Q: What is the target, and where does the binder sit?

A: The target is a nitroreductase from the Terrabacteria group, possibly just one domain of it. An antibody Fv is modelled against a site made of strands, helices and loops, with both hydrophobic and charged side chains. Every structure and binding verdict here comes from computation rather than experiment.

Q: These are the starting sequences, numbered sequentially along each chain rather than by an antibody scheme.

Target: MQEEVQHLAGEDFCYLTTTGRRSGKAHTIEIWFALNDTTLYLLSGGRDRADWVKNIHQQPAVQVRLGPTTYMGRARILARGTEDELARQIVFAKYAARSTDDLTEWSRASLAVAIDLLNEVK

Starting design: VH: QVQLQQSGPRLVRPSQTLSLTCAISGDSVSRKRVPWSWIRQSPSRGLEWLGRTVNDYRWFNDYAVSVKSRITVNPDTSRNQFTLQLNSVTPEDTALYYCAREETHGDAKFLAYWGQGTLVTVSS VL: QSALTQPASVSGSPGQSITISCTGTSSNVGNDFGVSWYQQHPDKAPKVLLYDDIVRPSGVSSRFSGSKSGNTASLTISGLQAEDQADYHCSSYTNDKTWVFGGGTKLTVL

Co-folded model of the target and the binder:
Amino acid sequence: MQEEVQHLAGEDFCYLTTTGRRSGKAHTIEIWFALNDTTLYLLSGGRDRADWVKNIHQQPAVQVRLGPTTYMGRARILARGTEDELARQIVFAKYAARSTDDLTEWSRASLAVAIDLLNEVK
Amino acid sequence: QVQLQQSGPRLVRPSQTLSLTCAISGDSVSRKRVPWSWIRQSPSRGLEWLGRTVNDYRWFNDYAVSVKSRITVNPDTSRNQFTLQLNSVTPEDTALYYCAREETHGDAKFLAYWGQGTLVTVSS
Amino acid sequence: QSALTQPASVSGSPGQSITISCTGTSSNVGNDFGVSWYQQHPDKAPKVLLYDDIVRPSGVSSRFSGSKSGNTASLTISGLQAEDQADYHCSSYTNDKTWVFGGGTKLTVL
Repeated sequence: MQEEVQHLAGEDFCYLTTTGRRSGKAHTIEIWFALNDTTLYLLSGGRDRADWVKNIHQQPAVQVRLGPTTYMGRARILARGTEDELARQIVFAKYAARSTDDLTEWSRASLAVAIDLLNEVK
Repeated sequence: QVQLQQSGPRLVRPSQTLSLTCAISGDSVSRKRVPWSWIRQSPSRGLEWLGRTVNDYRWFNDYAVSVKSRITVNPDTSRNQFTLQLNSVTPEDTALYYCAREETHGDAKFLAYWGQGTLVTVSS
Repeated sequence: QSALTQPASVSGSPGQSITISCTGTSSNVGNDFGVSWYQQHPDKAPKVLLYDDIVRPSGVSSRFSGSKSGNTASLTISGLQAEDQADYHCSSYTNDKTWVFGGGTKLTVL
């Protein structure tokens, strides 16, 4: 798993599926990510107002598609600390290299979320 | 810094093809997964997205349903530009046409870079 | 008709606050791609004021703020100034990978 996941680190997007907190239905978004080992880091500019953030607060079990492969995962909304700083640093580093925009304030102001990848689905 | 400079004829006759060009500086039209779009503005319909081209291993296009049968958006990598062609125009295609670069930050989408606009009149 | 609903006009006096609404559906305004807001002065291209409902790009005044509840987004301009007189457009990226816009709101500063 770790080696397969690592060669997907260069993908521009992952596809995060959360469970709708009111409907119970699948809710899938396309989102930037950065990978460290088998943990995905995401930033939410809308912070805890985003539906996907509200959904993981209620149900942290998620699915994540990276390239052709779907994984089960467990989401964690990060508090201030070392992992929160890491999440901001590696997402910023990945996308600042690909963007002509200044992402400094966006990365500092966003809410960081970690997703621990578990086993492959199928 | 990214700049989009438009060019093309300002008067087009009905039934002809409207052709516009958007030249890019400070970025590359071929940059992977960066979409390049055309948008128009008229008093009756306001701002209206028309379509895009994007490089993702190969070139993909998405077009608004309202113009899908008549529109083509093409990249020109050698000149670092992209073009709009809208066939079989009518006076209802009279509008101020803009090119734009679509932006992504995280899960968010928006339009930060716009060309200066080209008013195209379709005279009957 | 515009896919997103905005008031046609709004007015305010210098120093006051005004709010412009933008109403859509769960497939656009209510989705996670965020609502973006654009200021357009006469004969100028639109300029992004906000994206992701609330986020200001670098260089945009903190007098501009946003919010969203359900399928309605709002742009608030505080400390209204003469140069804020312009058209304001909301926009959303849809679940079908298209862009939709509001009809625009003409702000008059009295």

Does heavy-chain p.Thr104Asn, in CDR-H3, improve or worsen binding?

A: It is predicted to worsen it greatly. Thr104 rests against target Phe13 and Trp32, and with asparagine no reliable pose emerges. A more polar amide may suit these aromatic neighbours poorly.

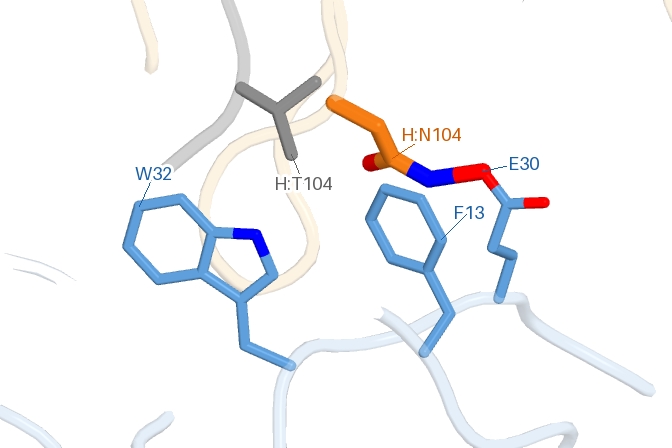
Heavy-chain p.Thr104Asn near target Phe13, Glu30 and Trp32, with the old side chain gray, the new one orange and target residues blue. Here and below, any dashes link polar atoms that lie close in one sampled model; the text follows the consensus of the predictions, so the two can differ.

Q: What is the expected outcome of light-chain p.Tyr51Phe, in the framework?

A: Likely comparable to the starting design. Tyrosine grazes target Trp106, while phenylalanine, lacking the hydroxyl, packs against it. That brings no clear gain, so tyrosine stays.

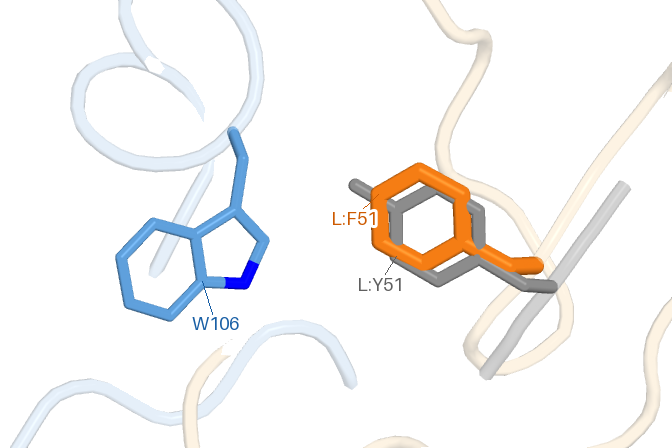
Light-chain p.Tyr51Phe beside target Trp106.

Q: Does heavy-chain p.Arg33Ile, in CDR-H1, make a stronger binder or a weaker one?

A: A weaker one, by prediction. Arg33 lies against target Asp12 and Phe13 and forms a salt bridge with Asp12. The isoleucine design cannot be placed with confidence, plausibly because it cannot supply that charge pair.

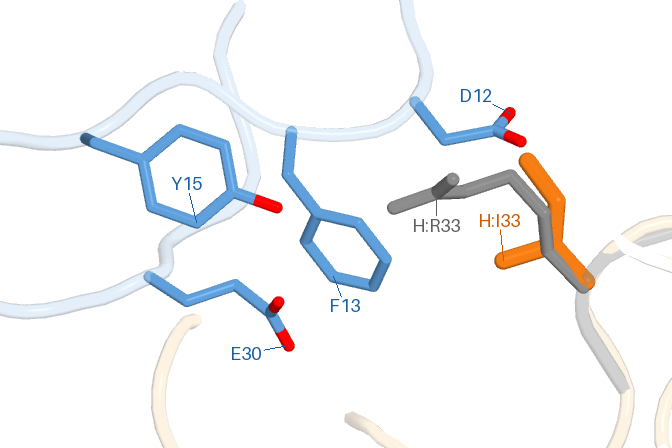
Heavy-chain p.Arg33Ile laid onto the earlier pose, with target Asp12, Phe13, Tyr15 and Glu30.

Q: Does heavy-chain p.Glu103Tyr, in CDR-H3, help or hurt?

A: It hurts predicted binding. Glu103 sits near the like charge of target Asp101. Tyrosine removes the charge but leaves the pose uncertain, perhaps because its ring is too bulky here.

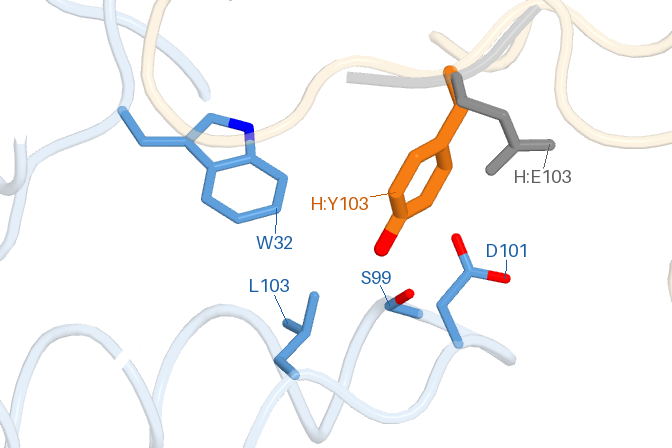
Heavy-chain p.Glu103Tyr laid onto the earlier pose, with target Trp32, Ser99, Asp101 and Leu103.

Q: What is expected of heavy-chain p.His105Ile, in the same loop?

A: Likely improved binding, making this the best design so far. Histidine contacts target Trp32, Leu103 and Trp106, and both touches and hydrogen-bonds to Asp101. Isoleucine gives up Asp101 and keeps the hydrophobic partners. This suggests that a nonpolar fit matters more here than the hydrogen bond.

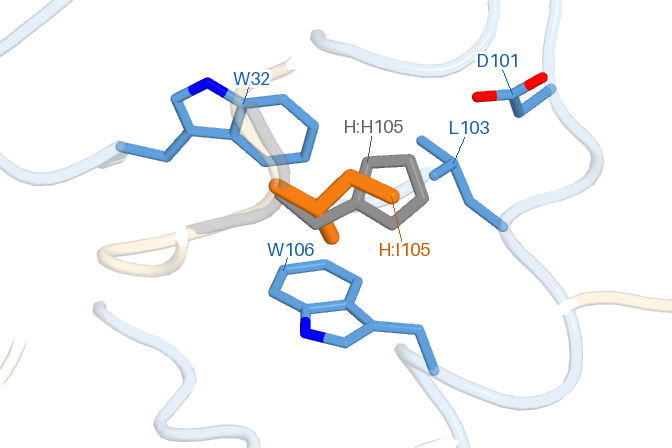
Heavy-chain p.His105Ile among target Trp32, Asp101, Leu103 and Trp106.

Q: With Ile105 in place, is heavy-chain p.Glu103Thr stronger or weaker?

A: Stronger in the predictions, and it is carried forward. In the Ile105 design, Glu103 only brushes target Ser99, and threonine just reaches Asp101. Elsewhere, heavy-chain Arg101 regains the salt bridge to target Asp101 seen at the start. Light-chain Val55 meets target Gly45 and light-chain Ser58 hydrogen-bonds to target Asp102, though light-chain Asp32 loses its bond to the backbone of target Trp52. A small neutral residue probably suits this acidic stretch by avoiding both glutamate's charge and tyrosine's bulk.

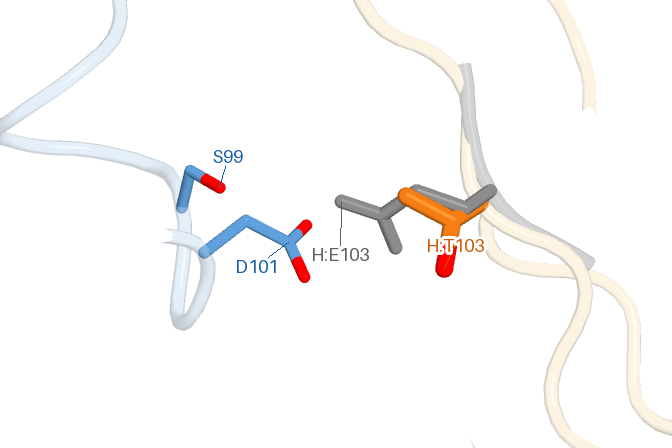
Heavy-chain p.Glu103Thr near target Ser99 and Asp101.

Q: Can you tell me whether heavy-chain p.Asp27Ser, in CDR-H1, improves or worsens binding?

A: It is computed to worsen it. Aspartate skims target Thr100, and serine makes no lasting contact. So faint a touch hardly explains the loss.

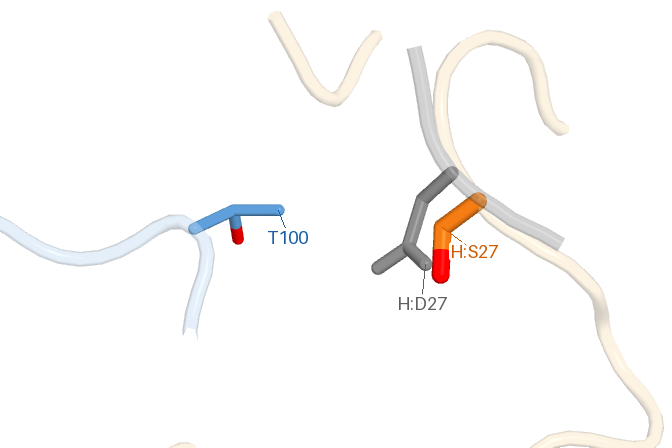
Heavy-chain p.Asp27Ser beside target Thr100.

Q: How is heavy-chain p.Asn55Tyr, in CDR-H2, expected to fare?

A: Likely on a par with the best design so far, and it is not kept. Neither residue steadily touches the target, so the ring seems to have nothing to grip. Light-chain Ile54 loses contact with target Arg49 at no evident cost.

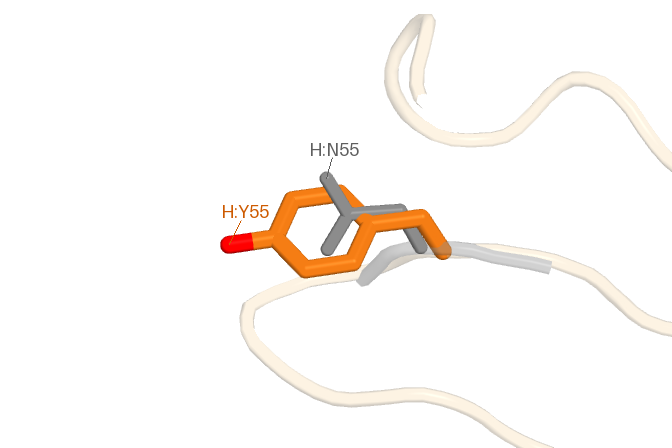
Heavy-chain p.Asn55Tyr, with no target residue close enough to be drawn.

Q: Which better describes heavy-chain p.Gly106Leu, in CDR-H3: stronger or weaker?

A: Neither; predicted binding is equivalent, so glycine stays. Its backbone hydrogen-bonds to the backbone of target Trp32. Leucine instead packs against target Phe13, Ile31 and Trp32, and the pose shifts. Heavy-chain Asp27, Arg33 and Thr103 gain polar contacts with target Thr100, Glu30 and Asp101, respectively, while heavy-chain Arg31, Thr104 and Ile105 lose contacts with target Arg98, Phe13 and Trp32. The gains and losses appear to cancel.

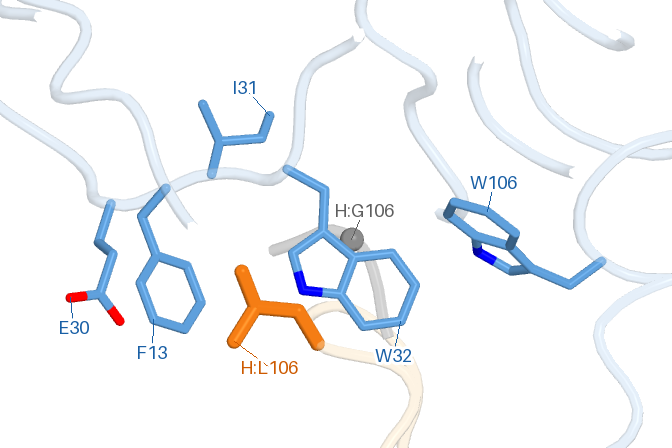
Heavy-chain p.Gly106Leu with target Phe13, Glu30, Ile31, Trp32 and Trp106.

Q: Does light-chain p.Ser58His, in CDR-L2, improve or worsen binding?

A: Neither; it looks neutral in the predictions and is left out. Serine touches and hydrogen-bonds to target Asp102, whereas histidine scarcely reaches it. That bond seems dispensable.

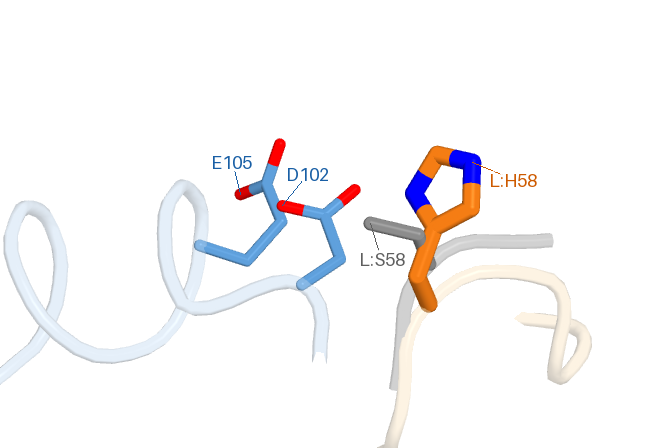
Light-chain p.Ser58His near target Asp102 and Glu105.

Q: What is the expected outcome of heavy-chain p.Thr104Ser?

A: Likely impaired relative to the best design so far. Both residues contact target Phe13, but other contacts rearrange. Light-chain Ile54, Val55 and Ser58 let go of target Arg49, Gly45 and Asp102. Heavy-chain Tyr113 gains a bond to target Thr100, and light-chain Asp32 picks up target Ala50 and the Trp52 backbone. Since asparagine also fares poorly, threonine's methyl-bearing branch may help seat the loop.

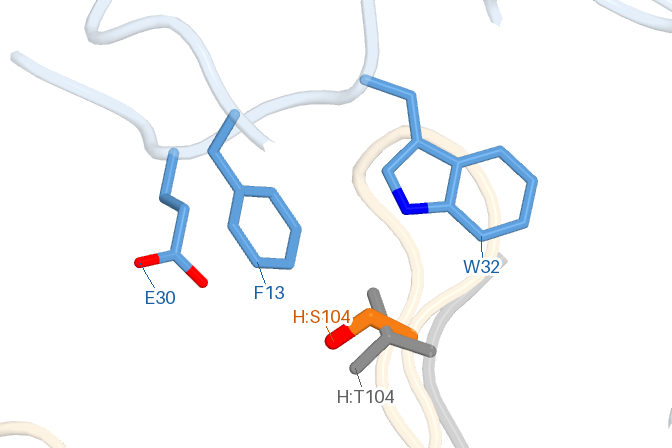
Heavy-chain p.Thr104Ser near target Phe13, Glu30 and Trp32.

Q: Is the design with heavy-chain p.Ile105Asp a stronger binder or a weaker one?

A: A far weaker one, as modelled. Isoleucine nestles among target Trp32, Leu103 and Trp106, while aspartate yields no trustworthy pose. Burying a negative charge in that hydrophobic patch, close to target Asp101, is probably costly.

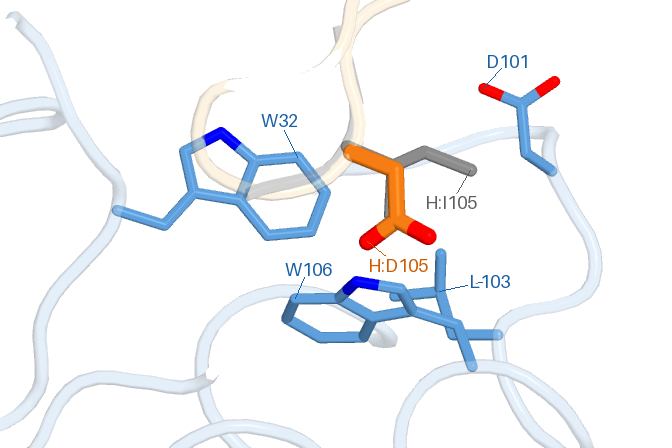
Heavy-chain p.Ile105Asp laid onto the earlier pose, with target Trp32, Asp101, Leu103 and Trp106.

Q: Does light-chain p.Asp32Leu, in CDR-L1, help or hurt?

A: Neither; computed binding is about the same, and aspartate stays. Asp32 hydrogen-bonds to target His27 and the Asp51 backbone, but sits near Asp51's like charge. Leucine keeps the packing against target Ile29 and Asp51 while shedding both the bonds and the repulsion, which may be an even trade. Light-chain Ser58 also loses its bond to target Asp102.

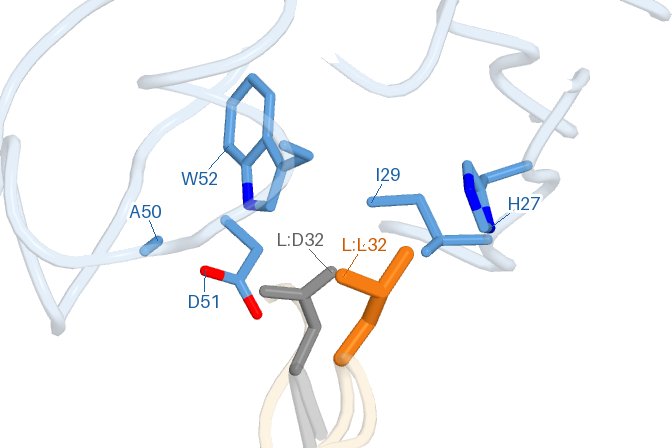
Light-chain p.Asp32Leu with target His27, Ile29, Ala50, Asp51 and Trp52.

Q: What should be expected from heavy-chain p.Asp107Pro, in CDR-H3?

A: Likely impaired binding. Aspartate lies against target Ile31 and hydrogen-bonds to Trp52, and proline keeps only Ile31. The missing bond need not be the cause, since proline also restricts the backbone and removes its amide hydrogen, which may disturb the loop.

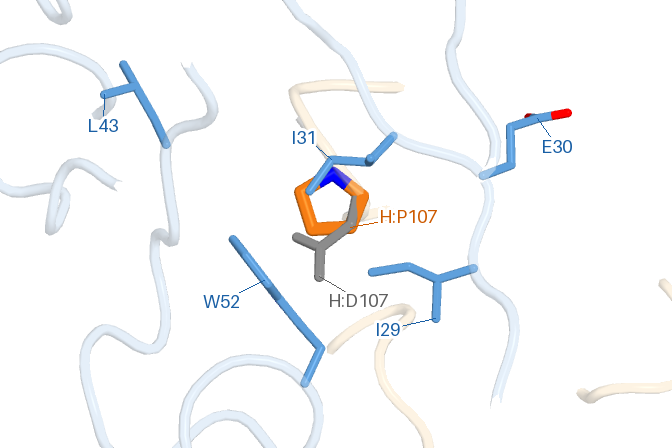
Heavy-chain p.Asp107Pro with target Ile29, Glu30, Ile31, Leu43 and Trp52.

Q: Does heavy-chain p.Asp27Ala give a stronger binder or a weaker one?

A: A weaker one is predicted. The glancing contact with target Thr100 disappears. Heavy-chain Val2 and Arg101 also lose that threonine, although heavy-chain Tyr113 gains a bond to it, and light-chain Ile54 leaves target Arg49. With both serine and alanine worse, Asp27 may act indirectly by organizing nearby binder residues.

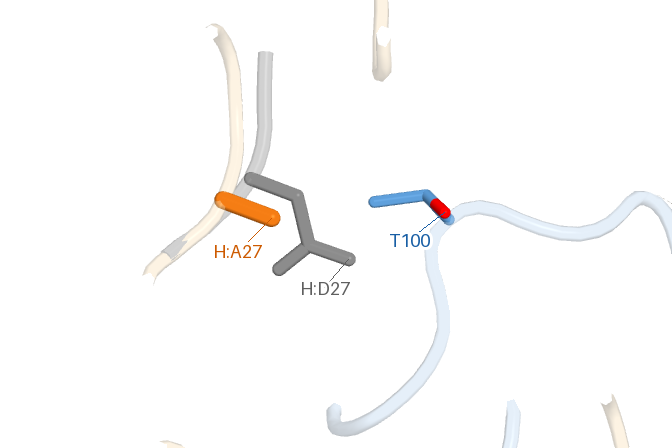
Heavy-chain p.Asp27Ala beside target Thr100.

Q: Does heavy-chain p.Asp107Val improve or worsen binding?

A: It improves predicted binding and is kept. Valine gives up the hydrogen bond to target Trp52 but packs against Ile29 as well as Ile31, while light-chain Ile54 loses target Arg49. A branched hydrophobic side chain probably matches these strand isoleucines, without the backbone constraint of proline.

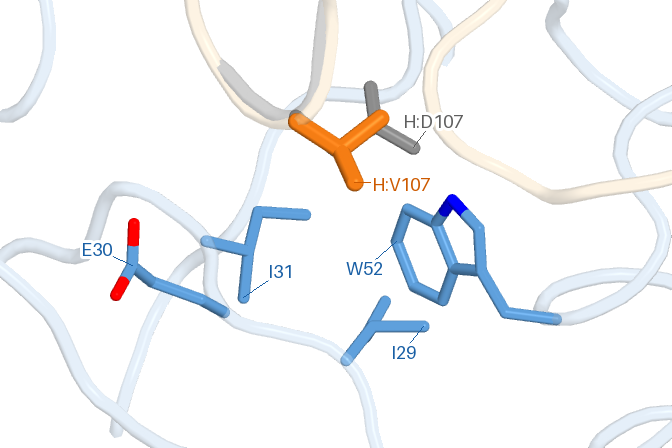
Heavy-chain p.Asp107Val with target Ile29, Glu30, Ile31 and Trp52.

Q: Which design is best overall?

A: The one combining heavy-chain p.Glu103Thr, p.His105Ile and p.Asp107Val. It is predicted to bind far better than the start, and its interface is modelled with confidence.

Final design: VH: QVQLQQSGPRLVRPSQTLSLTCAISGDSVSRKRVPWSWIRQSPSRGLEWLGRTVNDYRWFNDYAVSVKSRITVNPDTSRNQFTLQLNSVTPEDTALYYCARETTIGVAKFLAYWGQGTLVTVSS VL: QSALTQPASVSGSPGQSITISCTGTSSNVGNDFGVSWYQQHPDKAPKVLLYDDIVRPSGVSSRFSGSKSGNTASLTISGLQAEDQADYHCSSYTNDKTWVFGGGTKLTVL

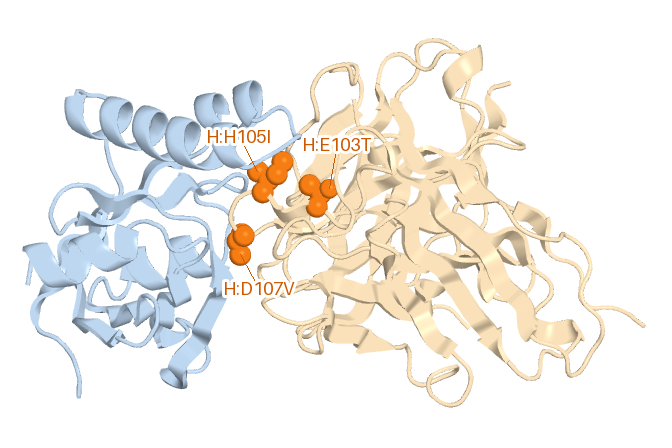
The whole final complex, with the target pale blue, the binder pale orange and side chains that differ from the start as orange spheres.

Q: What does this target want from a binder?

A: The predictions favor a CDR-H3 with branched hydrophobic side chains: heavy-chain Ile105 against target Trp32, Leu103 and Trp106, and heavy-chain Val107 against target Ile29 and Ile31. They also favor heavy-chain Thr104 on target Phe13, and a small neutral residue at heavy-chain position 103.

Around that core, positive charges meet the target's acids, with heavy-chain Arg33, Arg101 and Lys109 pairing with target Asp12, Asp101 and Glu30, though only Arg33 is probed by a change. Heavy-chain Asp27 is worth keeping despite its scant contact. The light chain touches the target around His27, Gly45 and Asp102, and its changes at positions 32, 51 and 58 make little predicted difference.

In the heavy chain, the predictions disfavor aspartate at 105, glutamate or tyrosine at 103, asparagine or serine at 104, proline at 107, and giving up Arg33 or Asp27.